# Substitutions in a minibinder designed against a Prochlorococcus phospholipase

The target was a phospholipase from Prochlorococcus, or possibly one domain of it.

Target sequence: MTLGGANVWTNFSYGYRNESPSGWLLSPDRTRLILFIRNKKSPRNSMRIFAHTYYANDLGEPMAIKSSTQMYLDNAWDKWHDLQLEGWTFEELELPESV

Starting binder sequence: RIIEEFLLLLGNYLDFDEIAIHLDEDSKGNFYFIFAVNGPDDEEIIESSGGPNVLRVPFDPDSEDFSKQFKSVIKKYKKFKKKQ

This is the structural model for those sequences.
């Protein structure tokens, strides 16, 4: 019970933690945003992740959708990390109404 | 805009293994879905438009035949995927 104290069930290694990349990444030139979001219709044992690319406005907010791709979980993590290594930054933005 | 909803619905029906769907509008205002196998890079998709690993499908976002048009796009995609 005490692997990391009394809050084992809230520990990052147990239950629902970040099982997939989720959220917005803003390009270094601030012209693009990519939303990573789980395809809820995909099975848990073969999870698929959408990466929706949007044009970004001067405030770093998503405008029109530009493209969309879908990838398996491992590739999604690779892409998520690779983009941040290339200078993309996480942004706390609201989900578009169409998503 | 209905175009975004169309794109998202396509993502739910596609057999996927790193296929990118790009929206394109030509100079005359015609809209296309561009499907690219193994090419999620936006710039590579644009440069390879019309290549053997790219499928370009016209669609009319103003059509009231949404379901029929959606089924047509899926059918073309599945034929394209079989050739890959």
């Amino acid at each position: 019970m005490t692997l990391g104290g009394a809050n084992v069930w809230t520990n990052f290694s147990y239950g629902y933690r970040n099982e997939s990349p989720s959220g917005w990444l803003l390009s270094p030139d601030r012209t693009r945003l990519i939303l990573f979001i789980r395809n809820k219709k995909s099975p848990r044992n073969s999870m698929r992740i959408f990466a929706h690319t949007y044009y970004a406005n001067d405030l770093g907010e998503p405008m029109a959708i530009k493209s969309s791709t879908q990838m398996y979980l491992d590739n999604a993590w690779d892409k998520w990390h690779d983009l941040q290594l290339e200078g993309w930054t996480f942004e706390e933005l609201e989900l578009p109404e169409s998503v | 805009r209905i175009i975004e909803e169309f794109l998202l619905l396509l993502g739910n029906y596609l057999d996927f293994d790193e296929i990118a769907i790009h929206l394109d509008e030509d100079s005359k205002g015609n809209f296309y879905f561009i499907f690219a196998v193994n090419g999620p890079d936006d710039e590579e998709i644009i440069e390879s438009s019309g290549g053997p690993n790219v499928l370009r499908v016209p669609f009319d976002p103003d059509s009231e035949d949404f379901s029929k048009q959606f089924k047509s796009v899926i059918k073309k995609y599945k034929k394209f995927k079989k050739k890959q």

All structures and all effects on binding described here came from computation, and none was measured experimentally.

## H22→D

H22→D was predicted to be deleterious. It placed a negative charge in the binder's first strand, where aspartate is generally a poor fit. Neither the starting design nor the variant had a reliable position on the target, so contacts could not explain the result. The starting design remained the parent sequence, the best so far and the basis for the next variant.

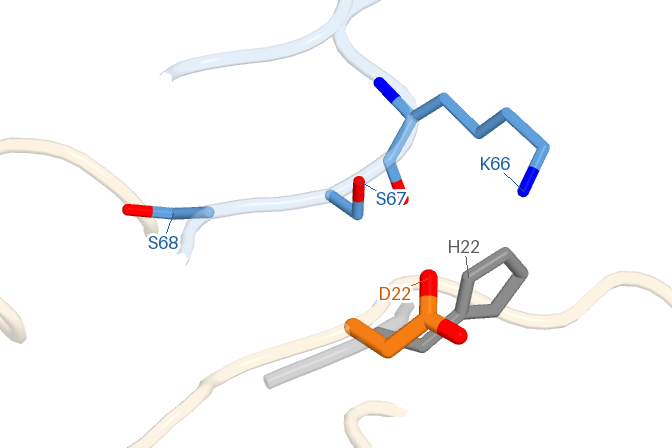
H22→D near target K66, S67 and S68, with the old side chain in gray, the new one in orange and target residues in blue. These views use one predicted model apiece and draw its polar contacts as dashes; the discussion ignores those that don't recur across predictions.

## I21→N + D42→S

With I21→N + D42→S, the modelled interface deteriorated, and the pair was discarded. The first strand lost a hydrophobic, strand-favoring residue and the second helix lost a charge. Docking remained uncertain, and the two effects could not be separated.

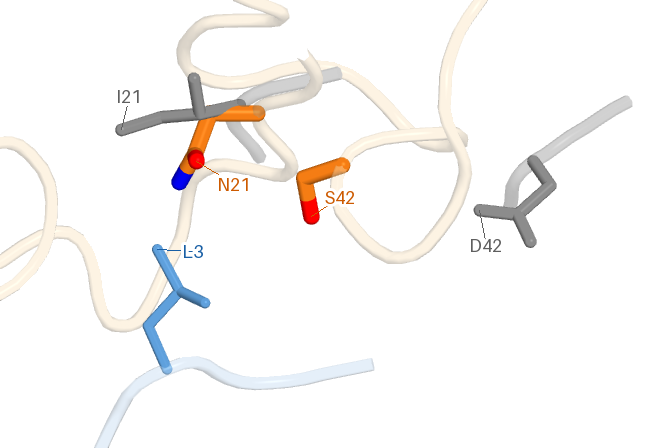
I21→N + D42→S with target L3, the old binder superimposed on the new pose.

## I21→T

I21→T was computed to be unfavorable and was not kept. Threonine preserved the branched shape of isoleucine but was smaller and more polar. Lost hydrophobic bulk may have mattered, although there was no dependable complex in which to check this.

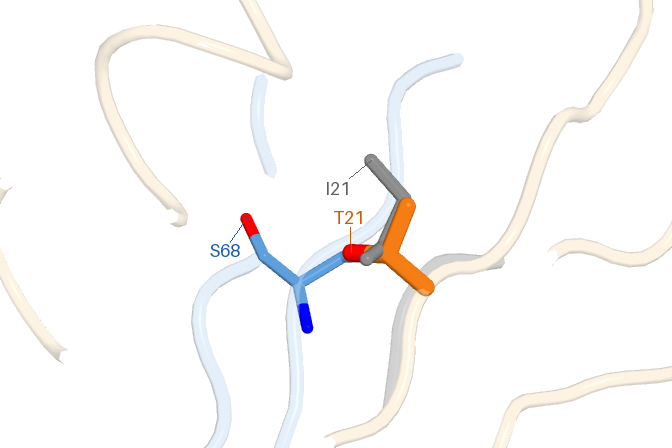
I21→T beside target S68.

## L23→D

The modelled interaction got weaker with L23→D, which was dropped. Exchanging leucine for a short, charged side chain may have destabilized the first strand. The binder's placement was again unresolved.

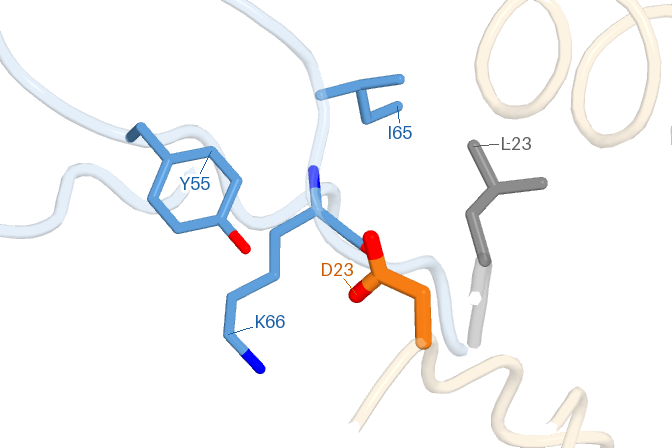
L23→D with target Y55, I65 and K66.

## H22→N

H22→N was predicted to be deleterious, and the binder still lacked a defined pose. Because uncharged asparagine fared poorly just as aspartate had, charge alone seemed an unlikely cause; the missing ring or the low strand propensity of both replacements could have contributed. Histidine was retained.

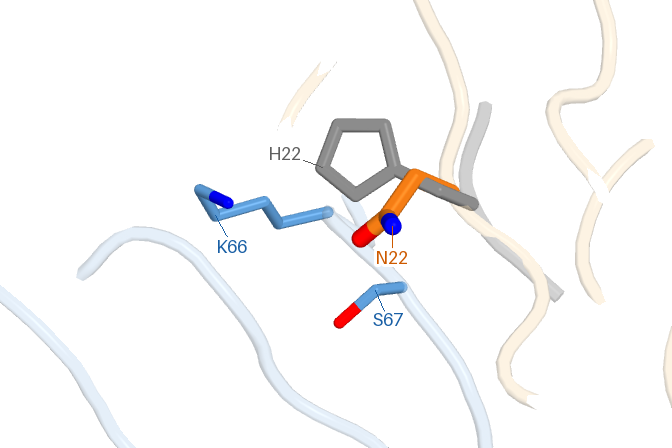
H22→N next to target K66 and S67.

## L7→R

L7→R made the modelled interface deteriorate and was rejected. It put a long, positively charged side chain in place of a hydrophobic one in the binder's first helix. No trustworthy contacts were available to account for the effect.

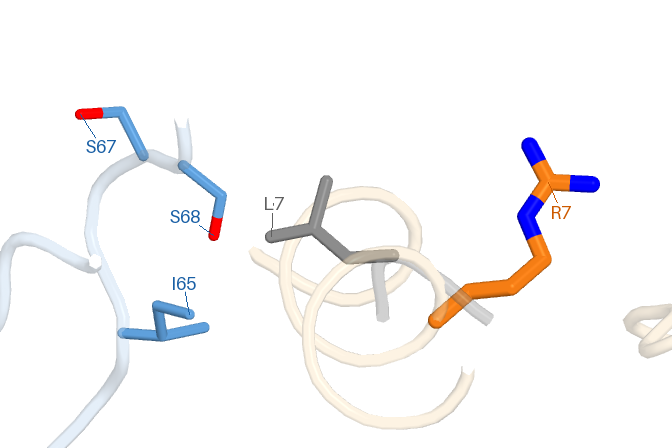
L7→R with target I65, S67 and S68.

## A20→M + L23→D

The combination A20→M + L23→D was computed to be unfavorable and was set aside. Both substitutions lay in the first strand, and docking stayed ambiguous. L23→D had already been unfavorable alone, so the larger methionine evidently did not make up for it.

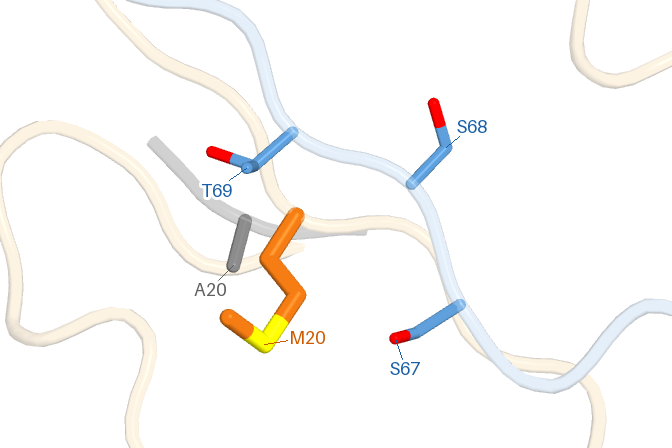
A20→M with target S67, S68 and T69.

## F16→Y

F16→Y was predicted to be roughly neutral, so the parent sequence stood. It added a hydroxyl to an aromatic ring in the loop between the first helix and the first strand. With neither version reliably docked, this said little about the site's preferences.

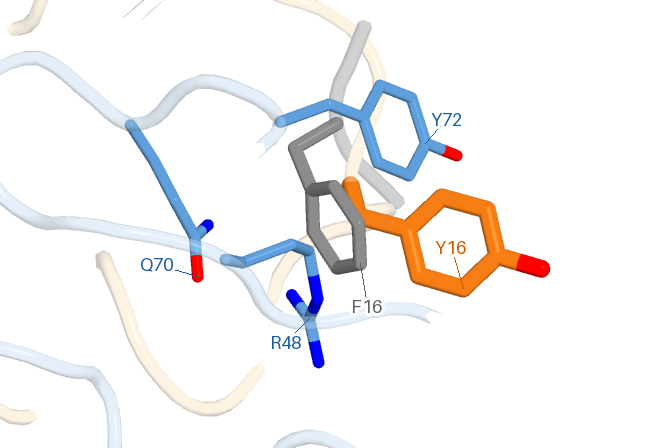
F16→Y with target R48, Q70 and Y72.

## L8→A + E18→M

For L8→A + E18→M, the modelled interaction became weaker, and neither substitution was kept. The pair trimmed a hydrophobic side chain in the first helix and removed a charge from the first strand. No settled pose indicated which mattered more.

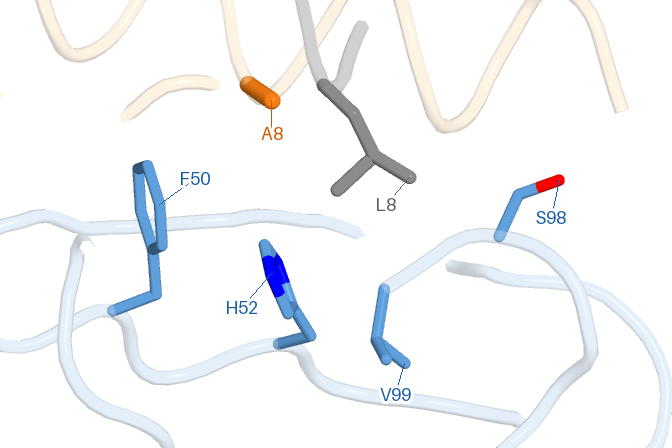
L8→A with target F50, H52, S98 and V99.

## I19→T

I19→T left the modelled interface about the same and was not adopted. The isoleucine-to-threonine exchange was thus better tolerated here than at position 21 of the same strand, for reasons that the uncertain docking did not reveal.

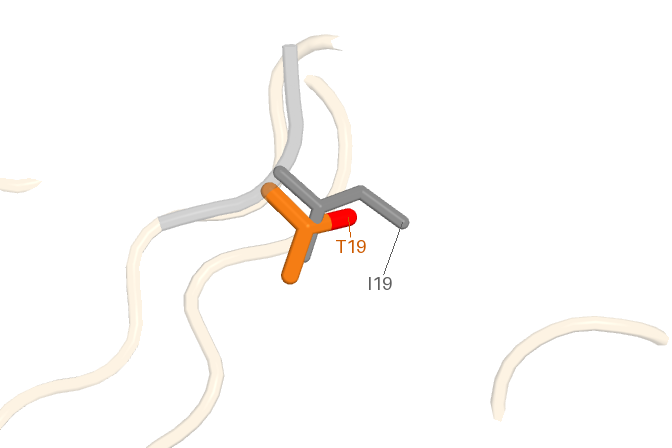
I19→T, with no target residue close enough to be drawn.

## N12→T + I21→L

N12→T + I21→L was computed to have little effect, and the parent sequence was unchanged. Position 12 in the first helix stayed polar, and the pose stayed undefined. Unlike asparagine or threonine, leucine kept position 21 hydrophobic, which may explain the tolerance, although it was not tested alone.

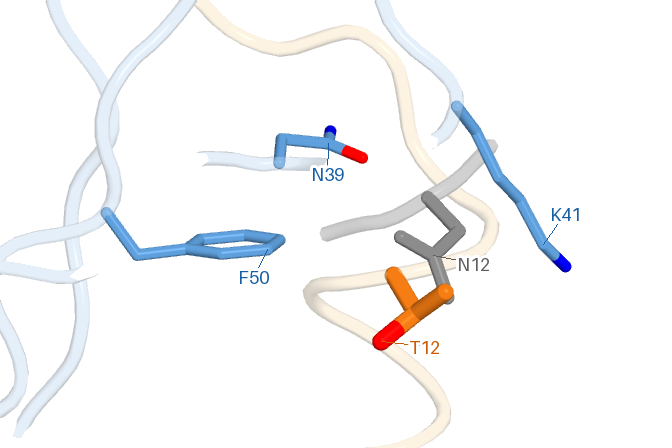
N12→T with target N39, K41 and F50.

## L23→Y + P40→L

Together, L23→Y + P40→L were predicted to be neutral and were not carried forward. Tyrosine retained bulk and strand propensity at position 23, as aspartate had not, while leucine removed a proline's constraint from a binder loop. Neither could be linked to any reliable target contact.

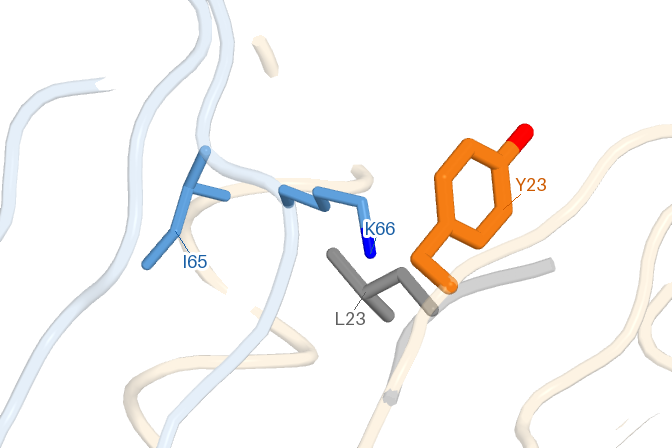
L23→Y beside target I65 and K66.

## G11→A

With G11→A, the modelled interface improved greatly, and this variant became the parent sequence. The binder now took up a well-defined position on the target. A11, in the first helix, only grazed target F50, S68 and Q70, so direct packing seemed too slight to explain the gain. Glycine is flexible and tends to destabilize helices, whereas alanine favors them. The added methyl group therefore probably steadied the helix while remaining small enough to fit against the target's strands.

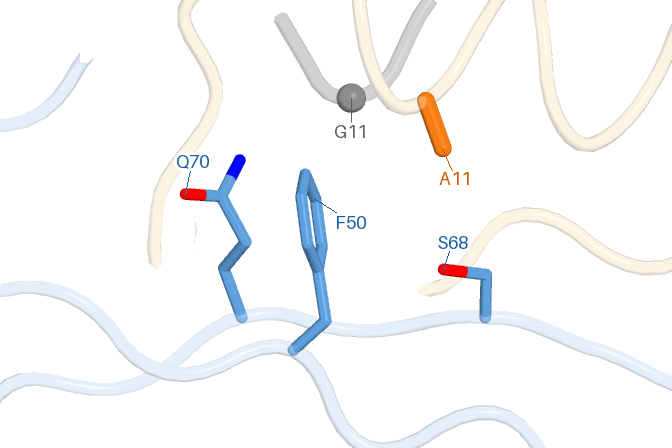
G11→A with target F50, S68 and Q70.

## D15→N

D15→N was predicted to be deleterious. In the parent sequence, the binder's loop residue D15 formed a salt bridge with target R48; asparagine kept only a hydrogen bond to it. Since the two side chains are nearly the same size and shape, the loss of charge pairing was the likely cause. Aspartate was retained.

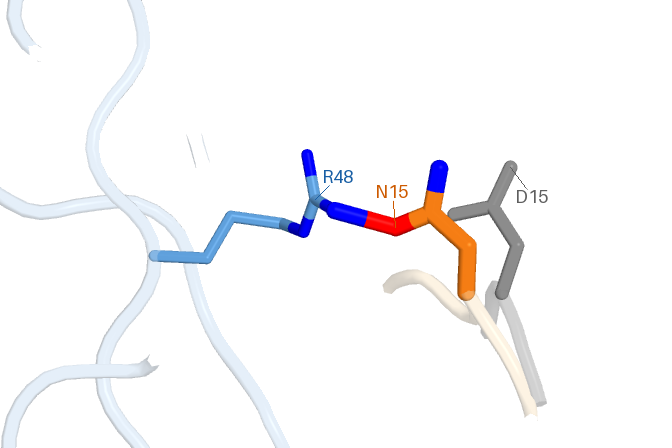
D15→N beside target R48.

## N12→I + D17→R

The modelled interaction got much weaker with N12→I + D17→R, and the pair was discarded. Binder N12 had rested against target F50 and made a hydrogen bond from its backbone to target K41, while binder D17 had lain against target Y72. The variant no longer docked reliably at all. Branched isoleucine may have suited the helix poorly, or arginine may have been repelled by a surface bearing target R48, but neither substitution was tested separately.

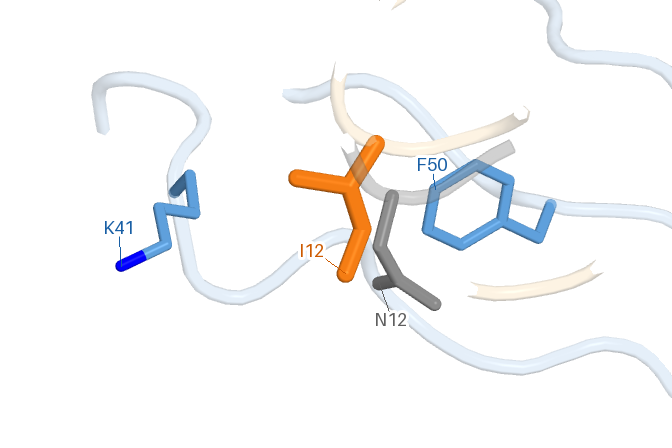
N12→I with target K41 and F50.

## F16→T + H22→D

F16→T + H22→D was computed to be unfavorable and was not kept. Binder F16 had packed against target T69 and Q70, with a backbone hydrogen bond to Q70; the smaller threonine merely brushed target R48. Binder I19 also lost its backbone hydrogen bond to target T69.

Binder D22 preserved the histidine's contact with target S67 and added a salt bridge to target K66. Binder E18 gained packing against target M71 and Y72 and a hydrogen bond to the Y72 backbone. These gains apparently did not offset the missing aromatic ring, although H22→D, unfavorable earlier by itself, may have shared responsibility.

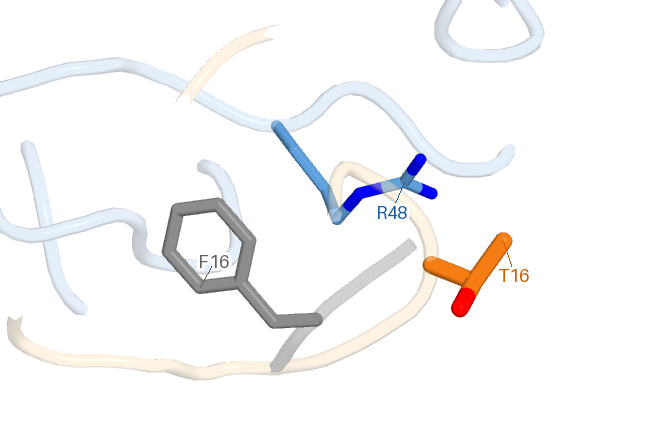
F16→T with target R48, the old binder superimposed on the new pose.

## D17→P + A20→S

D17→P + A20→S was predicted to be strongly beneficial, and both substitutions joined G11→A in the parent sequence. Their own contacts hardly changed: binder P17 lay against target Y72 as aspartate had, and binder S20, like alanine, only skimmed target S68 and T69.

The main difference was at binder E18, which gained a backbone-to-backbone hydrogen bond with target Q70, packing against target M71 and a hydrogen bond to the backbone of target Y72. Binder N12 lost its packing on target F50. Proline may have stiffened the loop and aligned the start of the binder's strand with the target's, but a contribution from serine could not be excluded.

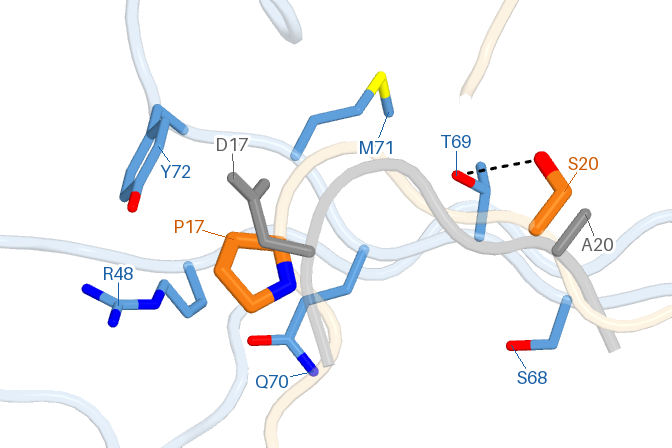
D17→P + A20→S with target R48, S68, T69, Q70, M71 and Y72.

## I19→F + S48→G

Under I19→F + S48→G, the modelled interface deteriorated sharply, and the pair was rejected. Binder F19 kept the backbone pairing with target Q70 and added packing against it. However, binder D15 lost its salt bridge to target R48, binder F16 left target F50, and binder E4 moved from target A64 to target Y54 and S98.

The larger ring may have displaced the binder. Alternatively, glycine may have loosened the second helix, even though binder position 48 had no persistent target contact before or after.

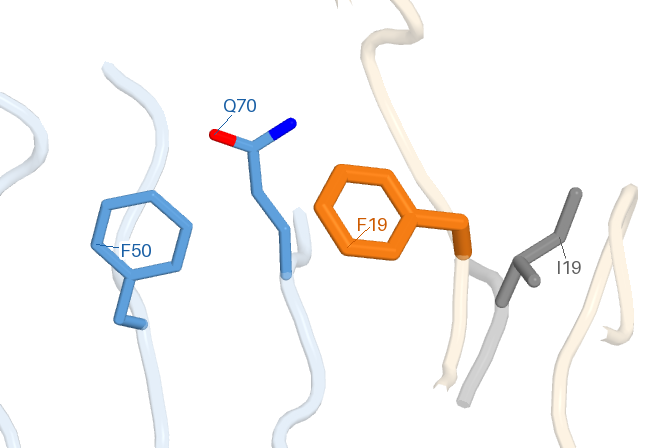
I19→F with target F50 and Q70.

## E4→Q + H22→D

E4→Q + H22→D was computed to be highly unfavorable, leaving the parent sequence in place. In the first helix, binder E4 had packed against target A64 and I65, whereas glutamine reached only I65. Binder D22 again touched target S67 and formed a salt bridge with target K66.

Elsewhere, binder N12 regained target F50 and binder D15 gained a hydrogen bond to target N39, but binder F16 lost its packing against target F50, T69 and Q70. That loss plausibly outweighed the new contacts, though it could not be assigned to either substitution.

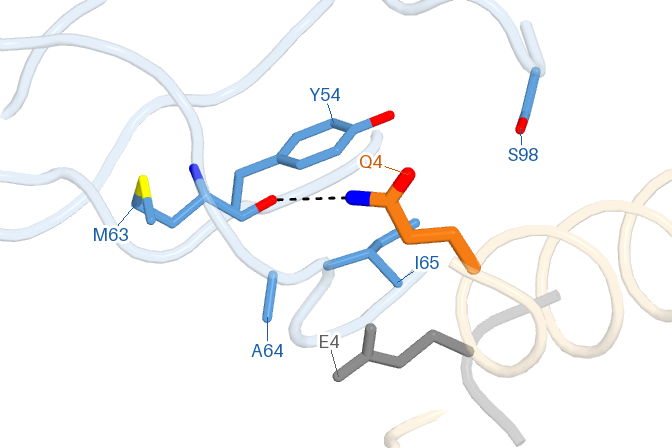
E4→Q with target Y54, M63, A64, I65 and S98.

## Final design and interface requirements

The best design overall carried G11→A + D17→P + A20→S. Its modelled interaction was far stronger than that of the starting design, and its interface was predicted with confidence.

Final binder sequence: RIIEEFLLLLANYLDFPEISIHLDEDSKGNFYFIFAVNGPDDEEIIESSGGPNVLRVPFDPDSEDFSKQFKSVIKKYKKFKKKQ

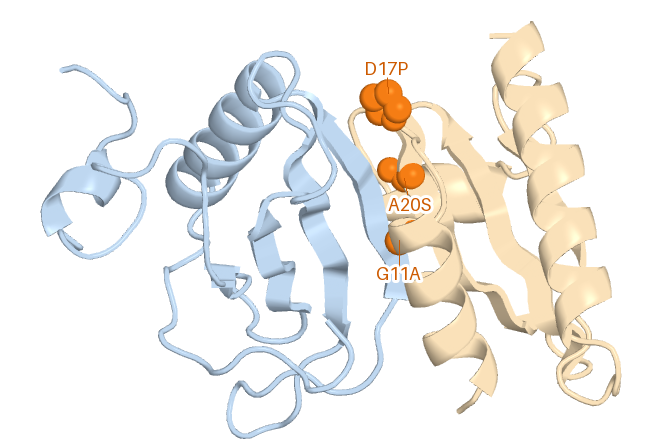
The final complex, with the target in pale blue, the binder in pale orange and side chains that differ from the start as orange spheres.

The predictions favored a binder that paired its first strand with the target's, backbone to backbone: binder E18 and I19 with target Q70, binder I21 with target S68, and binder L23 with target K66. Hydrophobic side chains appeared preferable at binder positions 21 and 23, and histidine at 22, against target S67. The side chain of binder E18 suited the end of this pairing, near target M71, Y72 and N75, where it could both pack and form hydrogen bonds.

Alongside the strand, the models favored a first helix with small, helix-forming alanine at position 11. Its leucines supplied nonpolar packing, L7 against target I65 and S67 and L8 against target H52, I65 and S98, while E4 lay against target A64 and I65. In the binder's loop, the preferred arrangement was a negative charge at 15 for target R48, an aromatic ring at 16 against target F50 and S68 to Q70, and proline at 17 against target Y72, the last tested only together with S20. Binder E43 added salt bridges to target R32 and K66 but was never varied.

The predictions argued against glycine at binder position 11, neutralizing D15, arginine at 7, threonine at 21, asparagine at 22, and aspartate at 22 or 23. Evidence from combined substitutions also cautioned against shrinking F16, enlarging I19 or pairing I12 with R17. An added salt bridge or packing contact was not enough for a predicted gain in variants where F16 lost its grip on the target.